# Fitting a minibinder to a TNase-like domain

The target, a TNase-like domain-containing protein from Rhodospirillales: MTWYAIRLVLLALLLAGPARAEEPGVRVLDGDTIKIGKVNYRLHGIDAPEKAQRCQRDNLDWLCGQEAAAYLRGLIAGRPVSCTEMDRDRYGRVVAVCHSGGLDLNRAMVRAGLAWAYLAYSRDYEAAEWEAQLLGNGVWAGNVLAEPAWDWRRAQKQQNRRAKPANDNAGGSARIRG

The starting minibinder, 64 residues long: NKKTKKEKKDEKVKLAIIKYIAAENKANPGNKITAKALKTFTRMFESGLPLDDFIRIFELFLSR

Structure prediction before any mutation:
């Protein structure tokens, strides 16, 4: 067993340790959304792949939405998260820049190529996105094909309208086999 | 509308950086790193990225 394998096992044991039950839980809902206590925070200026979103790496499925969420969890690593409110959206979320251990989580997600700079709302993370592109990180790697999250959401909404008859929300005709 | 004197100077510096990268790309045909850099910096220029950020990212490229 190599030193790297020993370190990975020790790290997994630490990650499998007790959740931070002594303080309000920080829960990562997806790559740009966290919940602290009862408050949902939307990371200002970025758009991560949706939780169900798949990308392609080497022409195979890459669970880019799950990886983005996992990366954000790793950045937090059970540490406290402090958020500065920039706005509130129509869904009741606090749109914020969030830090953990001095790290700007919004910027880190974009620089890792696990979120896009959401230029329709802000240019604050444009430079971090150019860094990610230059370095070939995450969705910017040469062997990756990734649809931006805003396009993926638009495509999903159109598919849902076609696949789900307007009168059957409980499972739709799409769930009927045959 | 017309650009400020500062904006014109900033553009000259950005274009000089792009020319440097283009020369490196020409000197190293088939190098995917310099080809990607040329494409990236050209897009950065078209996006109007502020010069300070442009230079910082160029320094990142040089450190590779």
């Amino acid at each position: 067993m190599t030193w790297y394998a020993i370190r990975l096992v020790l790290l997994a044991l630490l990650l499998a340790g007790p959740a931070r039950a002594e303080e309000p839980g920080v829960r990562v809902l997806d790559g740009d959304t966290i919940k602290i206590g009862k408050v949902n925070y939307r990371l200002h200026g970025i758009d991560a792949p949706e939780k169900a979103q798949r990308c392609q790496r080497d022409n195979l499925d890459w669970l880019c939405g799950q990886e983005a969420a996992a990366y954000l969890r790793g950045l937090i690593a059970g540490r406290p998260v402090s958020c500065t409110e920039m706005d509130r959206d129509r869904y009741g979320r606090v749109v914020a820049v969030c830090h953990s251990g001095g790290l700007d989580l919004n910027r880190a997600m974009v620089r890792a190529g696990l979120a896009w700079a959401y230029l329709a709302y802000s240019r604050d993370y444009e430079a971090a996105e150019w860094e990610a592109q230059l370095l070939g990180n995450g969705v910017w790697a040469g062997n990756v094909l990734a649809e931006p999250a805003w396009d993926w959401r638009r495509a999903q909404k159109q598919q849902n309208r076609r696949a789900k008859p307007a009168n059957d929300n409980a499972g739709g005709s799409a769930r009927i086999r045959g | 509308n017309k650009k400020t004197k500062k904006e014109k100077k900033d553009e000259k510096v950005k274009l000089a950086i792009i020319k440097y990268i283009a020369a490196e790309n020409k000197a190293n045909p088939g190098n995917k790193i310099t080809a990607k850099a040329l494409k990236t910096f050209t897009r950065m220029f078209e996006s109007g990225l502020p010069l300070d950020d442009f230079i910082r990212i160029f320094e990142l490229f040089l450190s590779r």

The site is a mostly helical patch where the target's nonpolar A127, W130, L134 and L135 lie among the acidic E126 and E131. The binder meets it with helices 2 and 3 and the loop between them. All structures and binding effects here are computed rather than measured, so they may be mistaken.

Each variant adds one mutation to the baseline, meaning the best design so far, and is compared with it.

## Helices 2 and 3 against the target

Q: Binder R43, in helix 2, rests against target W130. What does R to L at position 43 do to the interaction?

A: It loosens the predicted interaction, so R43 stays. The variant has no reliable pose from which to read contacts. Leucine is nonpolar enough for tryptophan, but may lack the reach of arginine, whose positive charge can also attract an aromatic ring.

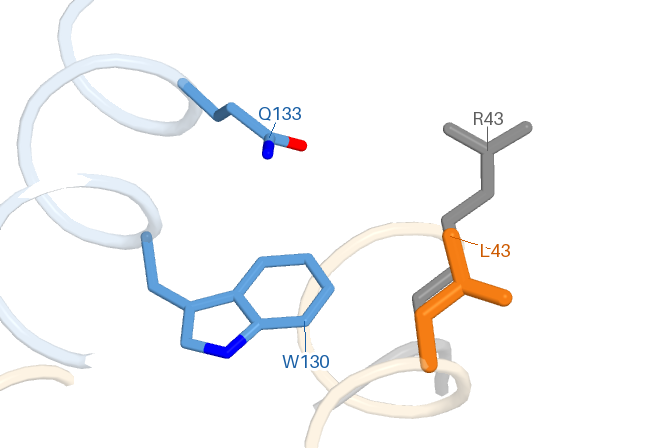
R to L at position 43, with the old side chain in gray, the new one in orange, and target W130 and Q133 in blue. The close-ups each come from a single predicted structure, whose polar contacts are dashed; some don't hold up in repeat predictions, and the text doesn't count them.

Q: Binder T40, a turn earlier, also touches target W130. Does T to S at position 40 improve binding over the baseline?

A: No, predicted binding declines sharply, and the mutation is dropped. How this variant would sit is uncertain. Serine keeps threonine's hydroxyl but lacks its methyl group, which suggests that the nonpolar part is what counts here.

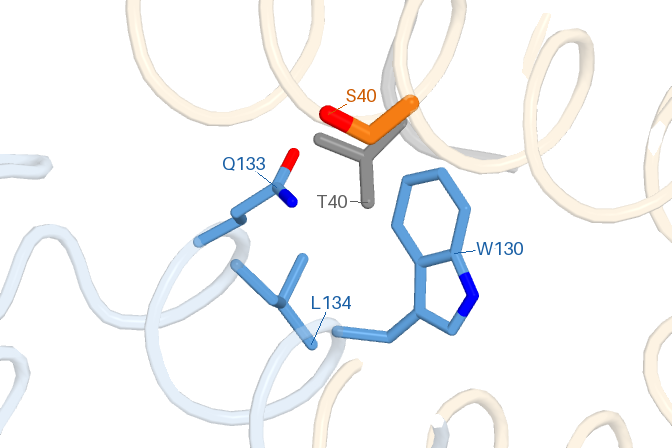
T to S at position 40, laid onto the baseline's pose, with target W130, Q133 and L134.

Q: In helix 3, binder F61 lies against target L134. Is F to S at position 61 a better binder, a worse one, or equivalent?

A: A far worse binder in the prediction, with no trustworthy placement on the target. A small polar side chain probably cannot cover a leucine as the phenyl ring does. F61 remains.

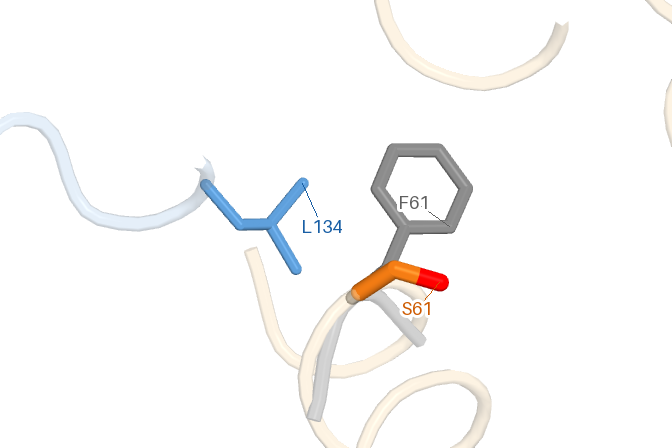
F to S at position 61, beside target L134.

Q: If we swap in R to H at position 43, again replacing the arginine on target W130, does the binder hold on any differently?

A: Yes, it is predicted to lose much of its hold, and arginine is retained. The new contacts cannot be assigned with confidence. Histidine is aromatic, but it is shorter than arginine and mostly neutral, so reach and charge may again be what is missing.

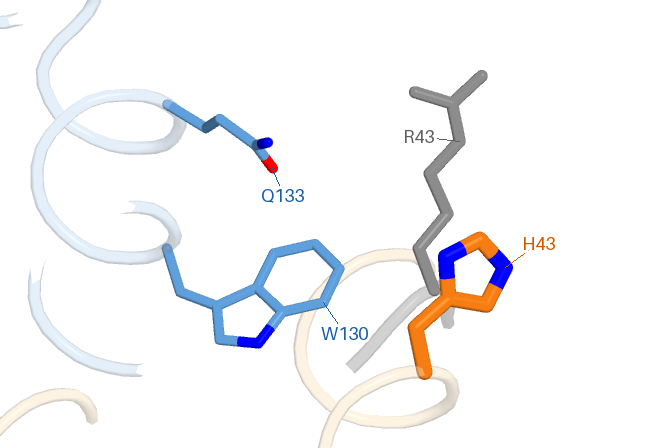
R to H at position 43, with target W130 and Q133.

Q: Binder D53, in helix 3, touches target A127. Does D to G at position 53 tighten or loosen the modelled complex?

A: It loosens the modelled complex greatly and leaves the pose unsettled, so D53 stays. Glycine offers no side chain to meet the target, and its flexibility may also destabilize the helix.

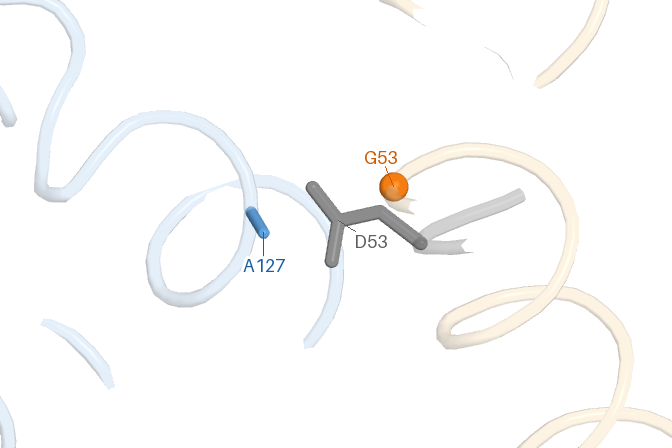
D to G at position 53, next to target A127.

Q: One turn along helix 3, binder I57 sits against target A127 and E131. What does I to N at position 57 do to the interaction?

A: The predicted interaction becomes much looser, and the baseline stands. No dependable pose emerges. Asparagine is similar in size, but its amide likely makes a poor partner for alanine's methyl group and the carbon stem of glutamate.

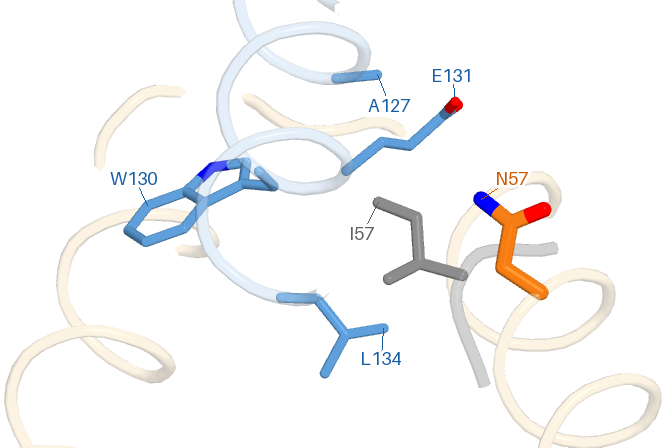
I to N at position 57, laid onto the baseline's pose, with target A127, W130, E131 and L134.

## Along helix 2

Q: Binder K36 hydrogen-bonds to the backbone of target W140. Compared with the baseline, does K to R at position 36 improve binding?

A: Yes, predicted binding improves greatly, and this variant becomes the baseline. R36 bonds to the backbone of target L134 instead and rests against G136. Arginine's broad tip carries several hydrogen-bond donors, which may suit the backbone oxygens left available where the target's helix ends.

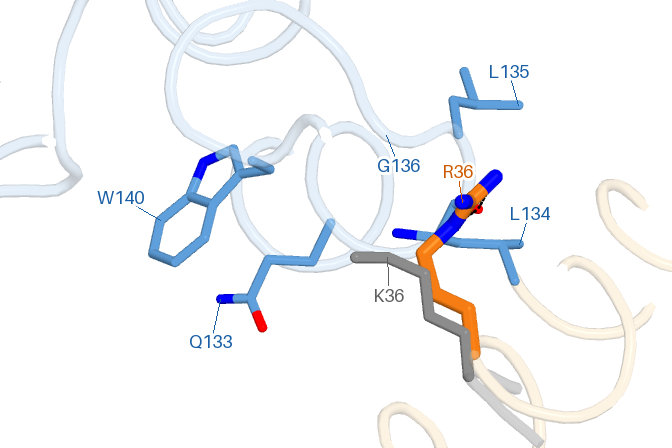
K to R at position 36, with target Q133, L134, L135, G136 and W140.

Q: In this baseline, binder T40 touches target W130 and L134. How does T to V at position 40 rate: better, worse, or equivalent?

A: It is a better binder by prediction, and V40 is carried forward with R36. Valine keeps those contacts and adds target Q133, although binder R36 no longer touches target G136. The mutation replaces a hydroxyl with a methyl while preserving the branched shape. Together with the serine result, this suggests a preference for nonpolar bulk.

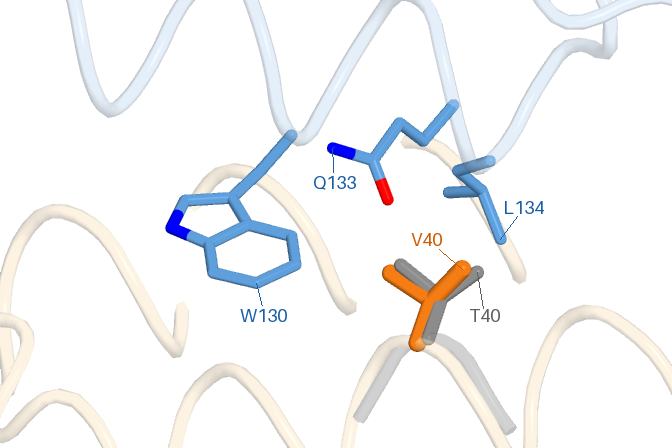
T to V at position 40, among target W130, Q133 and L134.

## The connecting loop and its flanks

Q: Binder L49, in the loop, lies against target E126 and W130. With L to M at position 49, does the binder hold on any differently?

A: Yes, its computed hold is far weaker, so L49 stays. M49 touches only W130. Elsewhere, binder D53 and I57 lose target A127, and binder L60 loses target L134. Leucine's compact branch may help position helix 3 in a way that the longer, more flexible methionine does not.

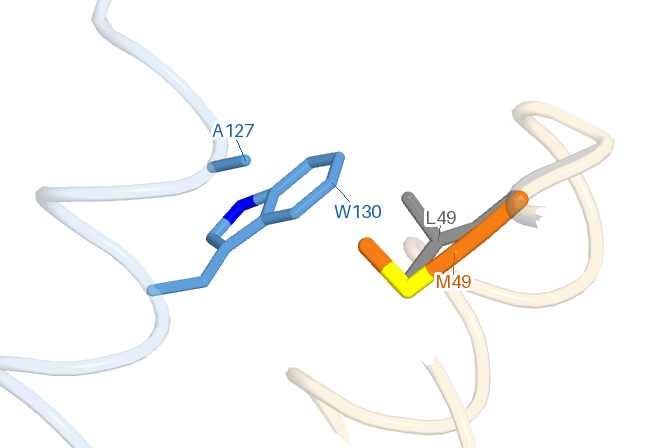
L to M at position 49, with the old binder laid onto the new pose, beside target A127 and W130.

Q: Binder R43 still leans on target W130. In the model, does R to D at position 43 tighten or loosen the complex?

A: It loosens the predicted complex and is set aside. D43 still touches W130, so contact alone does not explain the result. A short, negative side chain is plausibly a poorer match for an electron-rich ring with glutamates nearby. Like leucine and histidine, it gives up arginine's length and steady positive charge.

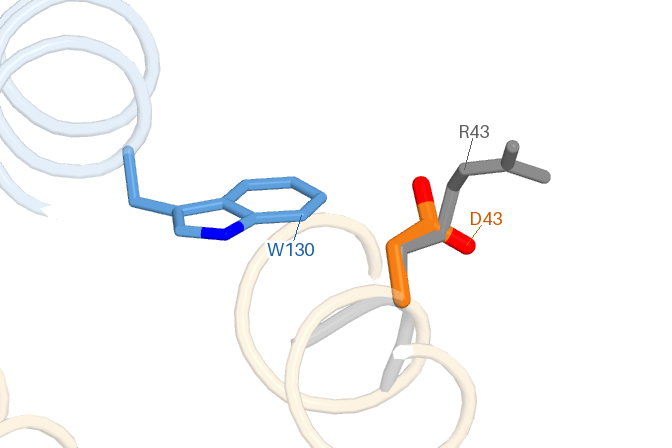
R to D at position 43, against target W130.

Q: Binder D53 meets target A127. What does D to E at position 53 do to the interaction?

A: The interaction is expected to loosen, and D53 is kept. E53 makes no lasting target contact. Binder R36 gains target Q133, but binder L49, I57 and L60 lose target E126, A127 and L134, respectively. Since the charge is unchanged and glycine also does poorly, side-chain length seems to matter here.

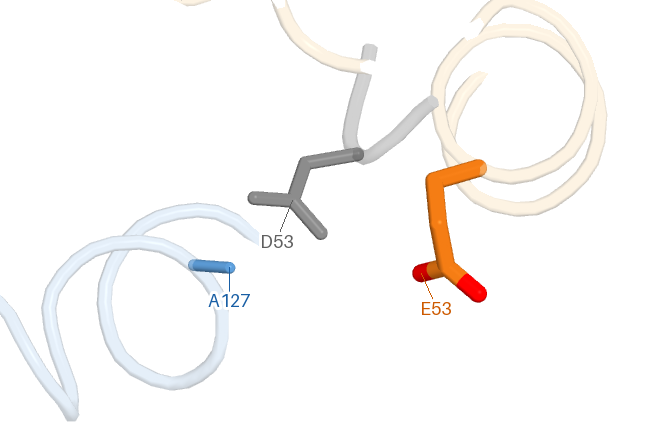
D to E at position 53, near target A127.

## Around target L134 and W130

Q: Binder A37, in helix 2, only grazes target L134. Does A to T at position 37 improve on the baseline's binding?

A: No, predicted binding declines, so alanine stays. T37 makes fuller contact with L134, but binder F41 and F61 both lose theirs. The branched threonine may hold that leucine away from more useful partners.

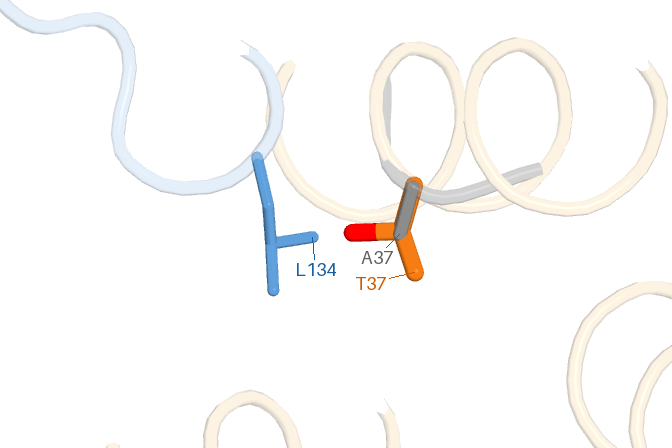
A to T at position 37, beside target L134.

Q: Binder R64, in the loop at the chain's end, has no consistent contact with the target. Does R to M at position 64 give a better, worse, or equivalent binder?

A: A better binder, as modelled, and M64 joins R36 and V40 in the baseline. It settles against target L134 and L135. A flexible, nonpolar side chain probably covers these leucines more comfortably than a charged one that prefers water.

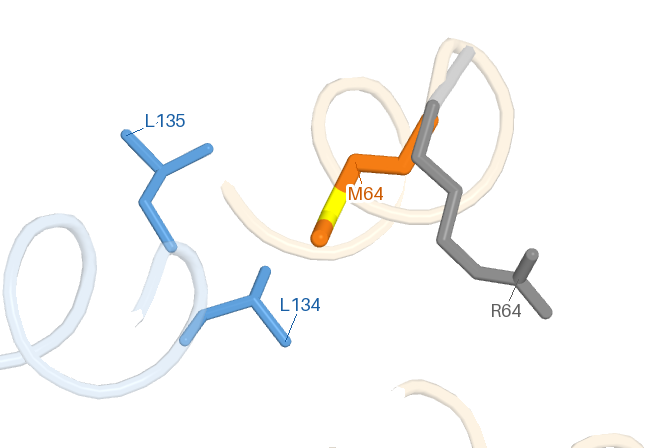
R to M at position 64, with target L134 and L135.

Q: Binder A37 still just brushes target L134. If we swap in A to F at position 37, does the hold change?

A: Yes, the binder loses much of its predicted hold, and A37 remains. F37 presses on L134, and a backbone hydrogen bond forms between binder S47 and target R123. However, binder R36 loses its bond to the target's L134 backbone, while binder V40 and F61 lose target Q133 and L134, respectively. As with threonine, extra bulk appears to displace the neighbors.

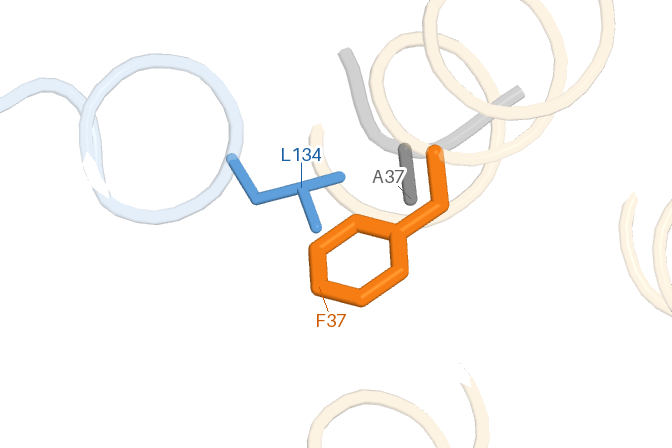
A to F at position 37, next to target L134.

Q: Back in the connecting loop, binder L49 touches target E126 and W130. Does L to W at position 49 tighten or loosen the computed complex?

A: It makes the computed complex much looser, and the baseline is unchanged. W49 keeps those contacts and adds target A127, but binder D53 loses A127, and binder V40 and F41 lose target L134. The large ring may shift how the helices sit, an effect also suggested by methionine at this position.

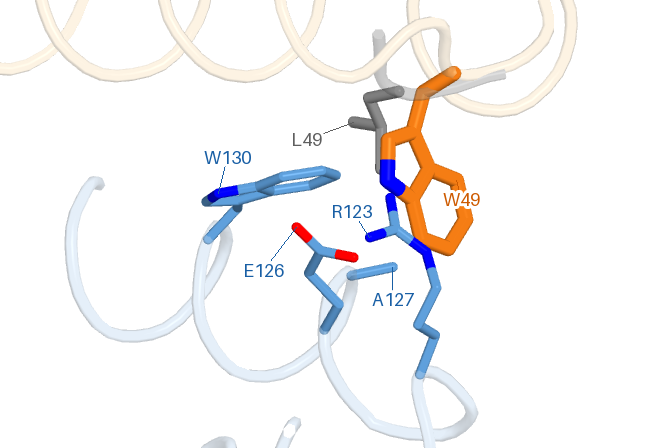
L to W at position 49, with target R123, E126, A127 and W130.

## The whole interface

The best design overall combines K to R at position 36, T to V at position 40 and R to M at position 64. It is predicted to bind far better than the start, and its interface is modelled with confidence.

Its sequence: NKKTKKEKKDEKVKLAIIKYIAAENKANPGNKITARALKVFTRMFESGLPLDDFIRIFELFLSM

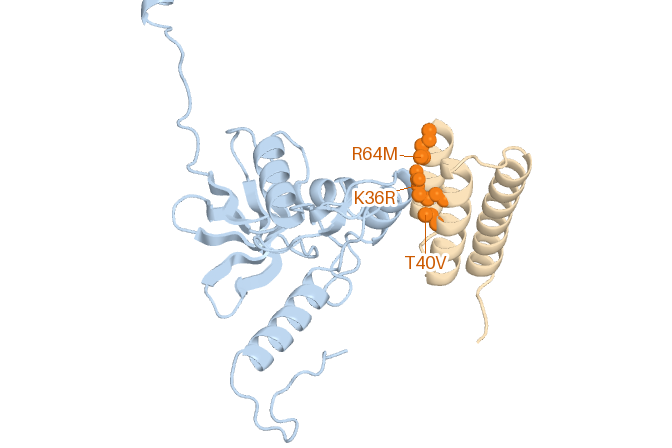
The final complex, with the target in pale blue, the binder in pale orange, and side chains that differ from the start as orange spheres.

The predictions favor nonpolar cover around target L134, supplied by binder V40, F41, L60, F61 and M64, with L60 and M64 also reaching target L135. Beside this cluster, they favor arginine at position 36 for a hydrogen bond to the target's backbone. Target W130 is met by binder R43, M44 and L49, with a long, positive side chain preferred at 43 and a compact, branched one at 49. At target A127, the short D53 and nonpolar I57 of the binder fare best among the residues tried.

The predictions argue against serine at binder positions 40 and 61, a polar amide at 57, removing or lengthening the side chain at 53, and extra bulk at 37 or 49. They favor an added contact when the surrounding side chains can largely keep their own.